# Editing a minibinder against MraZ

The target is the transcriptional regulator MraZ from Moorella thermoacetica.

Target sequence: MFMGEYHHTIDDKGRLIIPARFREELGVKFVITKGLDNCLFVYPMQGWAEMEQKLRSLPFTRADARAFVRFFFSGATECELDRQGRILLPGNLREYARLDKEVVVVGVSTRVEIWSRSRWEEYCRETSDQYEALAEKMVDFDI

Starting binder sequence: SIRDMSYEERIAMANELMRAILSGEAPKAFAKYGMKVKNDRQGGRVMMLIIENLYNLKKRLEQ

Folding the sequences together gives this model.
Amino acid sequence: MFMGEYHHTIDDKGRLIIPARFREELGVKFVITKGLDNCLFVYPMQGWAEMEQKLRSLPFTRADARAFVRFFFSGATECELDRQGRILLPGNLREYARLDKEVVVVGVSTRVEIWSRSRWEEYCRETSDQYEALAEKMVDFDI
Amino acid sequence: SIRDMSYEERIAMANELMRAILSGEAPKAFAKYGMKVKNDRQGGRVMMLIIENLYNLKKRLEQ
């Protein structure tokens, strides 16, 4: 389970330190995808397997579930920690998340999220003012 | 509204959306359910959240 908010910088080559608190659970290799709010989602490799199992436990055909997993993760990038605990973010992912120098790395239960600091502060300000709207956005299916 | 849908209705919606993503028709299919997505990749990201929600709902119903 990932929790907490950490402020770091991305260097000129696109390398970002992953908080030491997250490294054990993420493991050496993990997956990064585009998020919904111009951020990045980071999943441990086990989270990939867990997602596939969740799909298989729902009443989808086996063929559809397999095809969807391949579709979703074909848009993902496998990343690896270097010896200093950093990852190299590809330019397309940095552009999507509008990453500049200052970055926020936040734990969100089963995933880690990577945000530009300015985008994160804007998002939190909006969330603080409209907490119930955000809750509905994340749990729109909660009845 | 999606909030008023039963588990079975949500599963039927999820199946329709998944097939639409896989066939390149996500924006049209998502719009049918009041959800705006720009393309199949964004549809896929929303679909992941739908799957997680359905799994959690299934677990609650099994208790």

All structures and effects on binding described here are computed by a model rather than measured.

## Design 1: K58E/R60F

The helix 3 edits K58E/R60F greatly reduce predicted binding. Originally, binder K58 hydrogen-bonds to the backbone of target S57, and binder R60 forms a salt bridge with target D142. Neither new side chain can play these roles, but the variant cannot be placed reliably on the target, so this explanation is tentative. The start remains the running best.

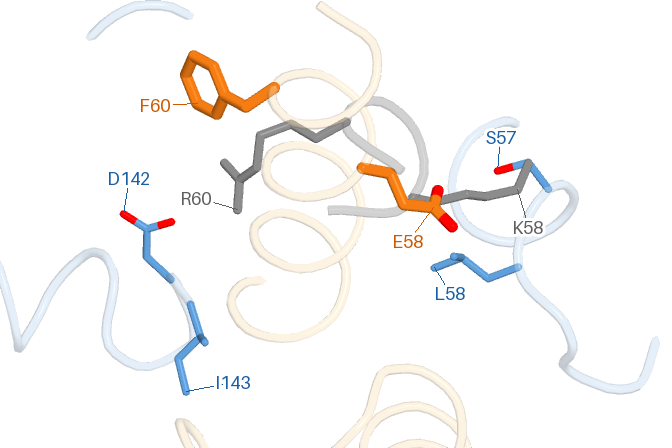
K58E/R60F overlaid on the earlier pose near target S57, L58, D142 and I143, with old side chains gray, new ones orange and target residues blue. Dashes in these pictures mark polar contacts in a single prediction; a bond that most other predictions lack is treated as absent in the text.

## Design 2: R45Y/N53K

With R45Y/N53K, also in helix 3, predicted binding is improved. Binder R45 lies along target K34, G35 and L36, hydrogen-bonding to the G35 backbone. Tyrosine bonds to the K34 backbone instead and also reaches the target's aromatic F41 and F72. Binder K53 keeps the asparagine's contact with target F141, adding M138 and a salt bridge to D142. Either edit could account for the gain, and both are carried forward.

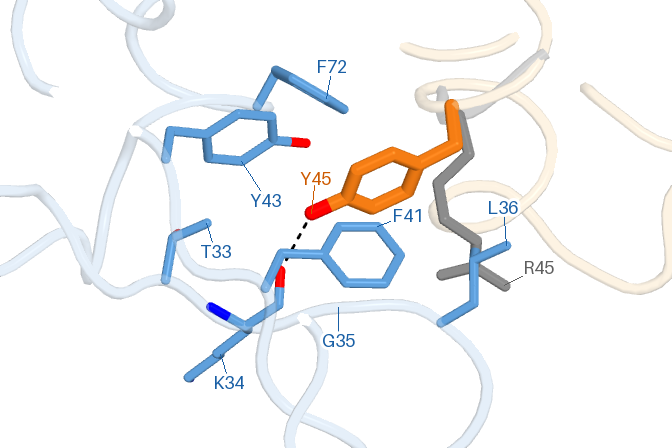
R45Y near target K34, G35, L36, F41 and F72, with the old binder overlaid on the new pose.

## Design 3: Y45D

Y45D is predicted to be deleterious. Aspartate still touches target F41 and forms a salt bridge with R111, but loses the K34 hydrogen bond and the contacts with G35, L36 and F72. A charge pair apparently cannot replace a ring on this largely nonpolar patch, and the binder keeps Y45.

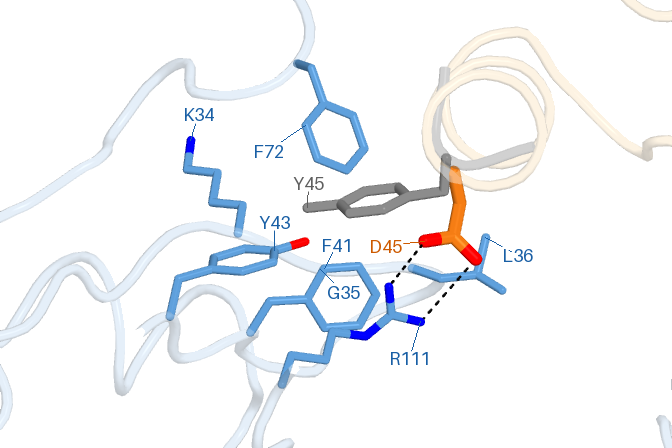
Y45D among target K34, L36, F41, F72 and R111.

## Design 4: M48L

Predicted binding is essentially unchanged by M48L in helix 3. Both side chains rest against target M51, F68 and F72, suggesting that this pocket accepts either hydrophobic shape. The running best retains methionine.

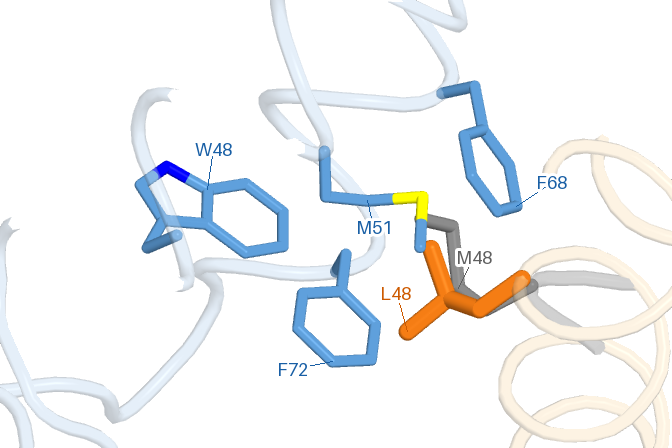
M48L beside target W48, M51, F68 and F72.

## Design 5: R10Y/I21K/V46F

R10Y/I21K/V46F sharply reduces predicted binding. In helix 1, binder Y10 touches target F141 but lacks arginine's hydrogen bond to its backbone. Binder I21 contacts target F68 and F71, whereas lysine keeps only F71 and brings a probably unfavorable charge to a hydrophobic surface. In helix 3, binder F46 retains target L134 and adds K137. The effects cannot be separated, and no edit is kept.

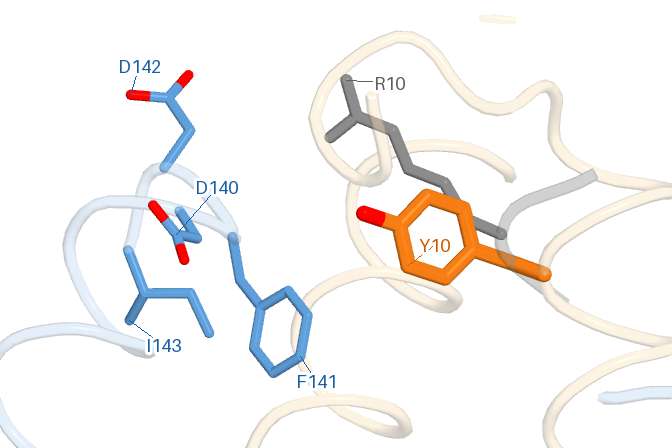
R10Y near target D140, F141, D142 and I143.

## Design 6: G34Q/R60L

G34Q/R60L is predicted to be strongly deleterious and is discarded. In the running best, loop residue G34 only grazes target K137, as binder R60 does target I143. These faint contacts do not explain the loss, and the variant has no dependable modelled placement.

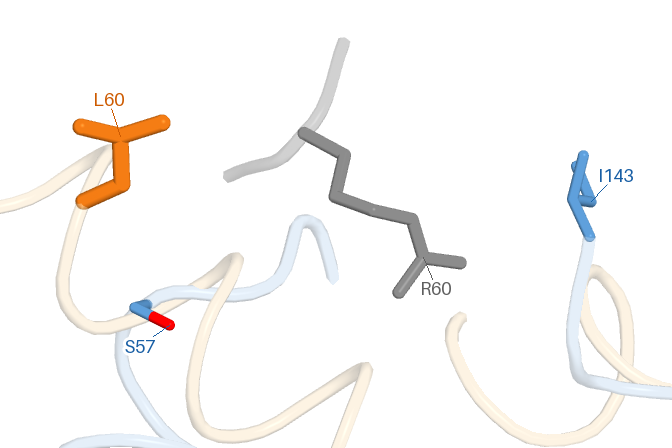
R60L overlaid on the earlier pose near target S57 and I143.

## Design 7: G34E/K38R/V46W

Predicted binding is greatly reduced by G34E/K38R/V46W, so the running best stands. Before the edits, binder G34 brushes target K137, loop residue K38 pairs with target D37, and V46 rests on target L134. Losing a flexible glycine or adding a bulky tryptophan might disturb the fit, but the new complex is too uncertain to tell.

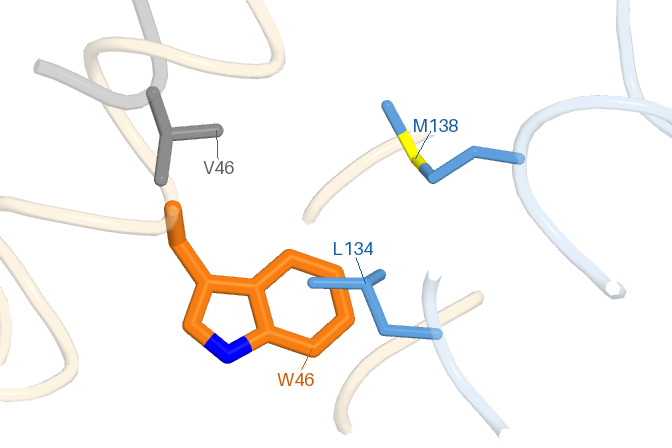
V46W beside target L134 and M138.

## Design 8: R3K

R3K, in the binder's N-terminal loop, is predicted to be neutral. Lysine preserves both the positive charge and the contact with target D140. The edit is not carried forward.

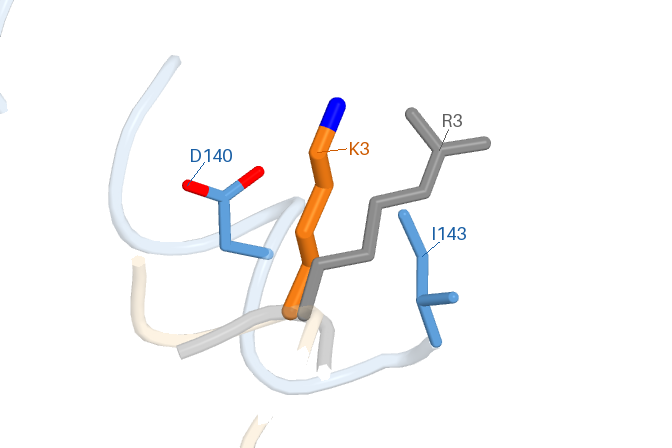
R3K near target D140 and I143.

## Design 9: R3K/R10Y

Together, R3K/R10Y reduce predicted binding. Binder position 3 leaves target D140 and only skims E136, while position 10 loses target F141 and I143 without finding a steady partner. Since R3K alone is neutral, the tyrosine or the combination is the likely cause. Both edits are dropped.

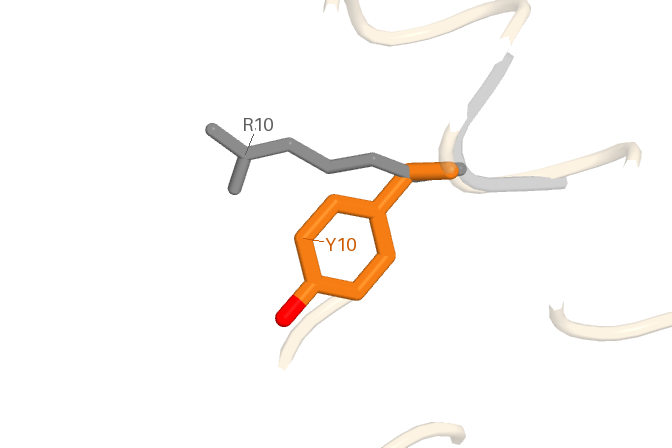
R10Y with the old binder overlaid on the new pose and no target residue near enough to draw.

## Design 10: A14F/R19V/Y45D

A14F/R19V/Y45D is predicted to be highly deleterious. In helix 1, binder F14 extends alanine's contact with target F60 to L55 and F68, but binder V19 forfeits the salt bridge to target D64. Of the tyrosine's target partners, binder D45 keeps only L36. Y45D is already unfavorable alone, and the larger loss suggests a further cost from the helix 1 edits. None is retained.

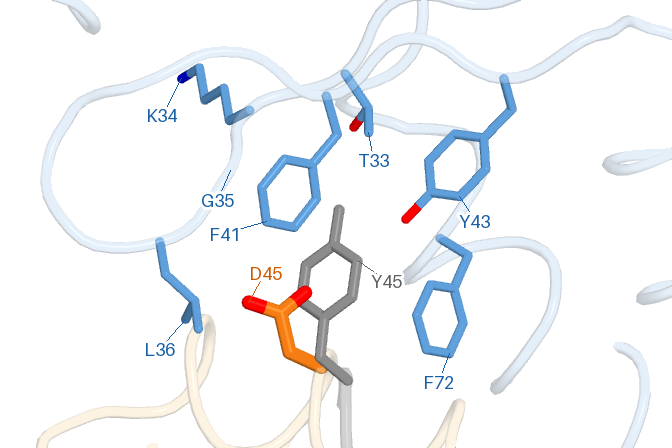
Y45D near target K34, G35, L36, F41 and F72.

## Design 11: Y45R

The reversion Y45R reduces predicted binding. Arginine makes only glancing contact with target L36, giving up the tyrosine's packing and hydrogen bond. Because binder K53 is still present, this comparison isolates a benefit of Y45, which stays.

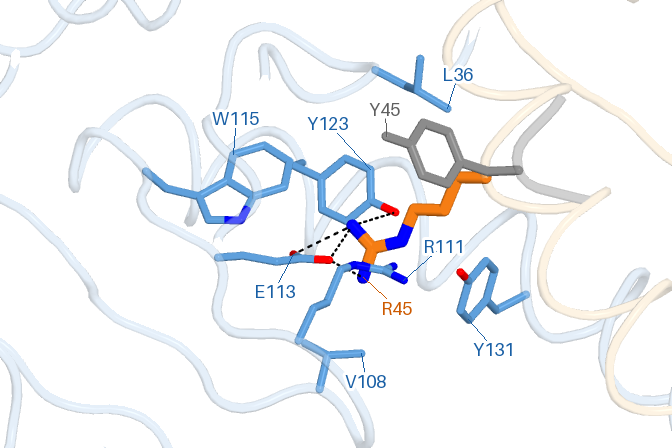
Y45R with target L36, V108, R111, E113 and W115.

## Design 12: G34D/L54F/R60G

Predicted binding is reduced with G34D/L54F/R60G. In helix 3, binder F54 keeps leucine's contact with target L58 and adds V139. Binder D34 merely brushes target L134, and G60 loses arginine's faint touch on target I143. These contacts offer no clear cause, and the edits are set aside.

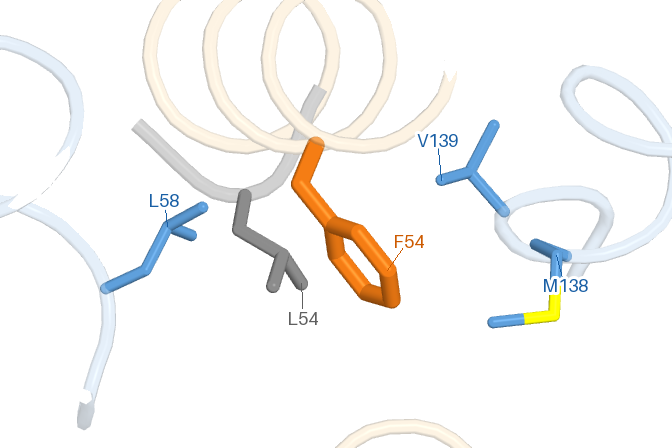
L54F beside target L58, M138 and V139.

## Design 13: Y45F/Y55L

The helix 3 pair Y45F/Y55L is predicted to be deleterious. Binder F45 retains the ring's packing but loses the hydrogen bond to the target K34 backbone, suggesting that the hydroxyl matters. However, binder L55 also trades target S57 for L58 while staying on K54, so either edit may be responsible. Both tyrosines remain.

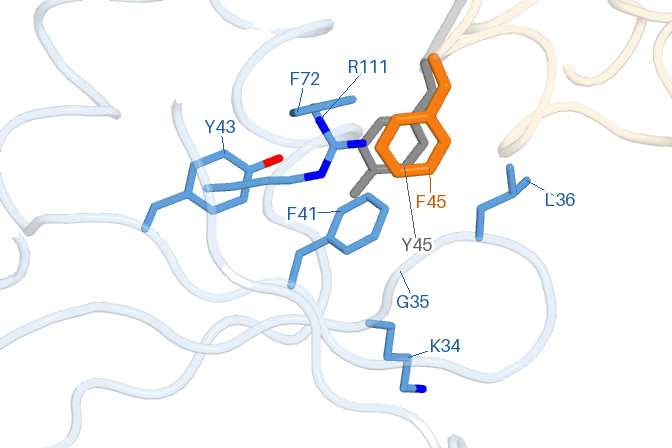
Y45F among target K34, G35, L36, F41 and F72.

## Design 14: D40A

D40A in helix 3 improves predicted binding. Aspartate and alanine both sit against target F71, where a methyl group plausibly fits better than a carboxylate, which is costly to shield from water. Elsewhere, binder Y7 gains target P59, and binder I11 gains target L58 and F60. This design becomes the running best.

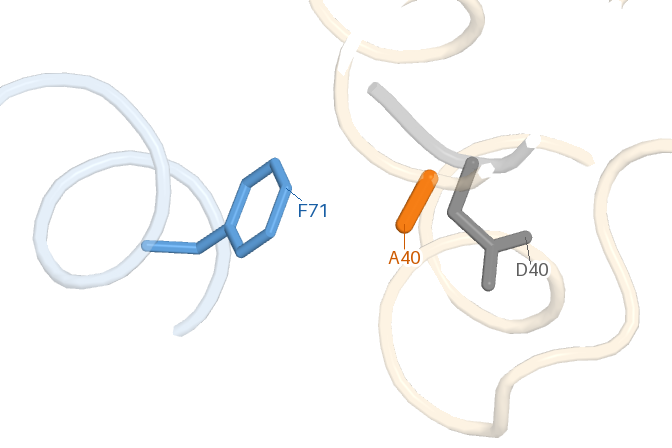
D40A beside target F71.

## Design 15: R3N/R10Q/L22A

R3N/R10Q/L22A is predicted to be beneficial. The binder's arginines contact D140, F141 and I143 in the target's tail, whereas their replacements have no steady partners. In helix 1, binder A22 keeps target A67 but relinquishes F68 and F71. Meanwhile, binder N15, M18 and I21 gain target T61, A65 and F68, respectively.

The smaller residue at 22, release of the tail, or both may let helix 1 settle more closely. Lost arginine contacts alone therefore seem insufficient to explain design 9. All three edits join the running best.

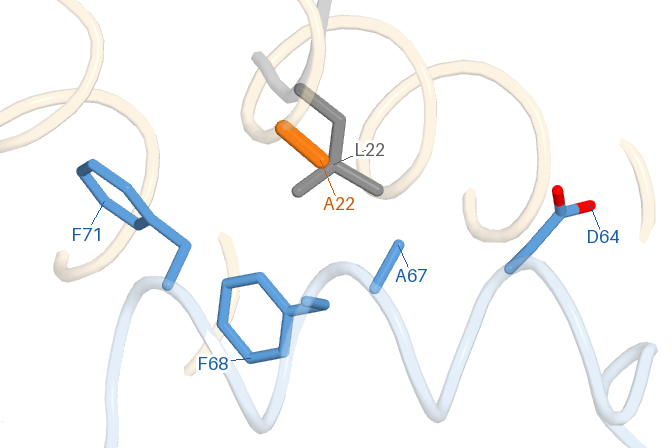
L22A near target D64, A67, F68 and F71.

## Design 16: N15R/G44A/L54I

N15R/G44A/L54I reduces predicted binding and is not adopted. Binder N15 hydrogen-bonds to both the backbone and side chain of target T61, and arginine exchanges these bonds for a salt bridge to D64. Binder A44 presses on target F68 and F71, where glycine only skims F68 and F72, and binder I54 keeps target L58 but loses F60. The lost hydrogen bonds are one plausible cost.

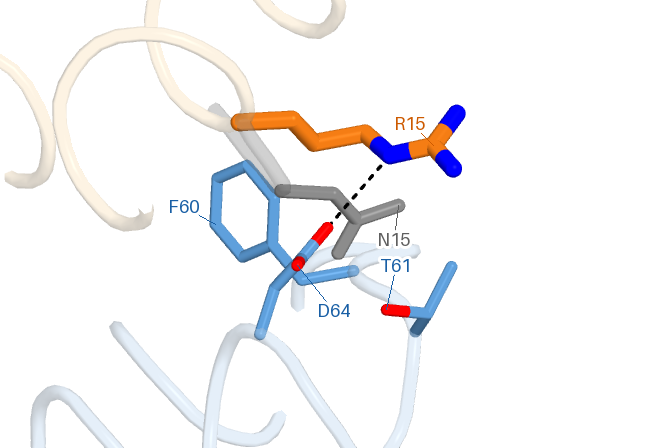
N15R beside target F60, T61 and D64.

## Design 17: R41Y/Y45L

Predicted binding is greatly reduced by R41Y/Y45L. Binder Y41 removes a positive charge near target K34 and adds contact with F72, which looks favorable. Binder L45 touches the same nonpolar patch as tyrosine but lacks its ring and its hydrogen bond to target K34. That may contribute, although the contacts do not explain the size of the loss. Neither edit is kept.

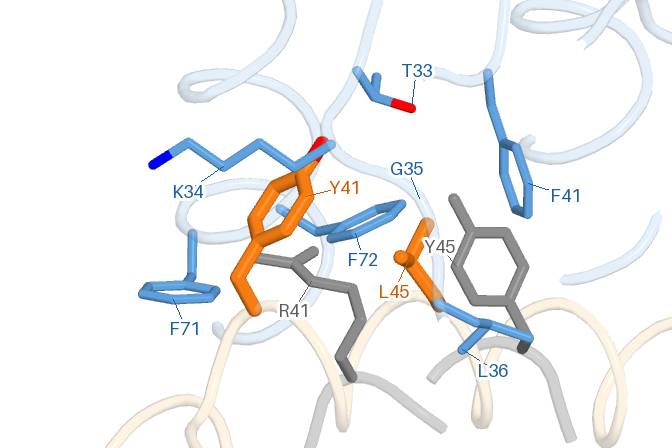
R41Y/Y45L among target K34, G35, L36, F41, F71 and F72.

## Design 18: M18W/K38M

M18W/K38M is predicted to be strongly deleterious. In helix 1, binder M18 fits among target F60, A65 and F68, while tryptophan reaches only F68. Binder N15 also loses its bonds to target T61, perhaps because the large ring displaces the helix. K38M removes the salt bridge to target D37, another possible cost. The running best stands.

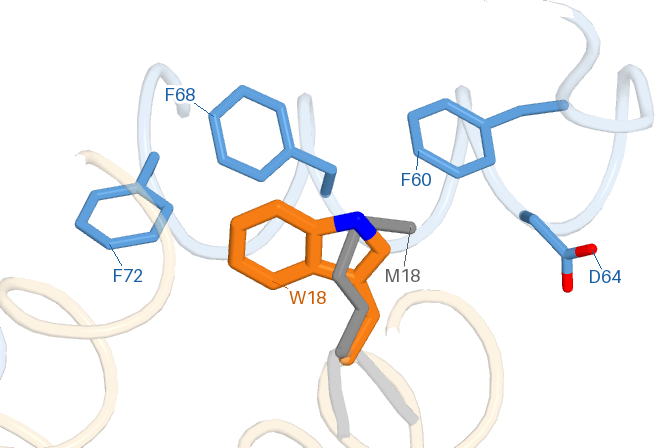
M18W near target F60, D64, F68 and F72, with the old binder overlaid on the new pose.

## The final design: R3N/R10Q/L22A/D40A/R45Y/N53K

Design 15 is the best overall. Its predicted binding is greatly improved over the start, and its interface is modelled with confidence.

Final binder sequence: SINDMSYEEQIAMANELMRAIASGEAPKAFAKYGMKVKNARQGGYVMMLIIEKLYNLKKRLEQ

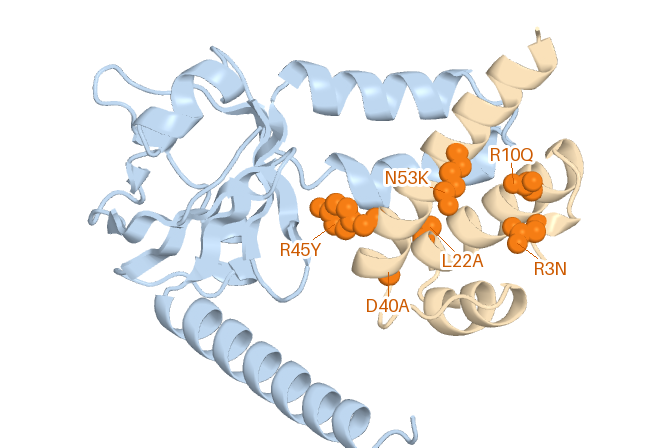
The whole final complex, with the target pale blue, the binder pale orange and side chains that differ from the start as orange spheres.

The predictions favor a binder whose helices 1 and 3 cover the target's hydrophobic surface around F60, F68, F71 and F72. Binder I11, M18, I21, M47, M48, I51 and L54 supply much of this packing, with leucine tolerated at 48. The clearest preferences are tyrosine at 45, combining aromatic packing with a bond to the target backbone, and alanine over aspartate at 40.

Around this core, the favored design pairs binder N15 with target T61 and binder K58 with the target S57 backbone. Binder R19, K38 and E52 form salt bridges with target D64, D37 and K54, respectively, although no single edit tests these polar contacts. Alanine at 22 and neutral amides at 3 and 10 are favored as a group, and contact with the target's tail appears dispensable.

The predictions argue against aspartate or arginine at binder position 45. Less directly, since the evidence comes from combined edits, they disfavor bulky aromatics at 10, 14, 18 and 46, a charge at 21, and replacing G34 or R60.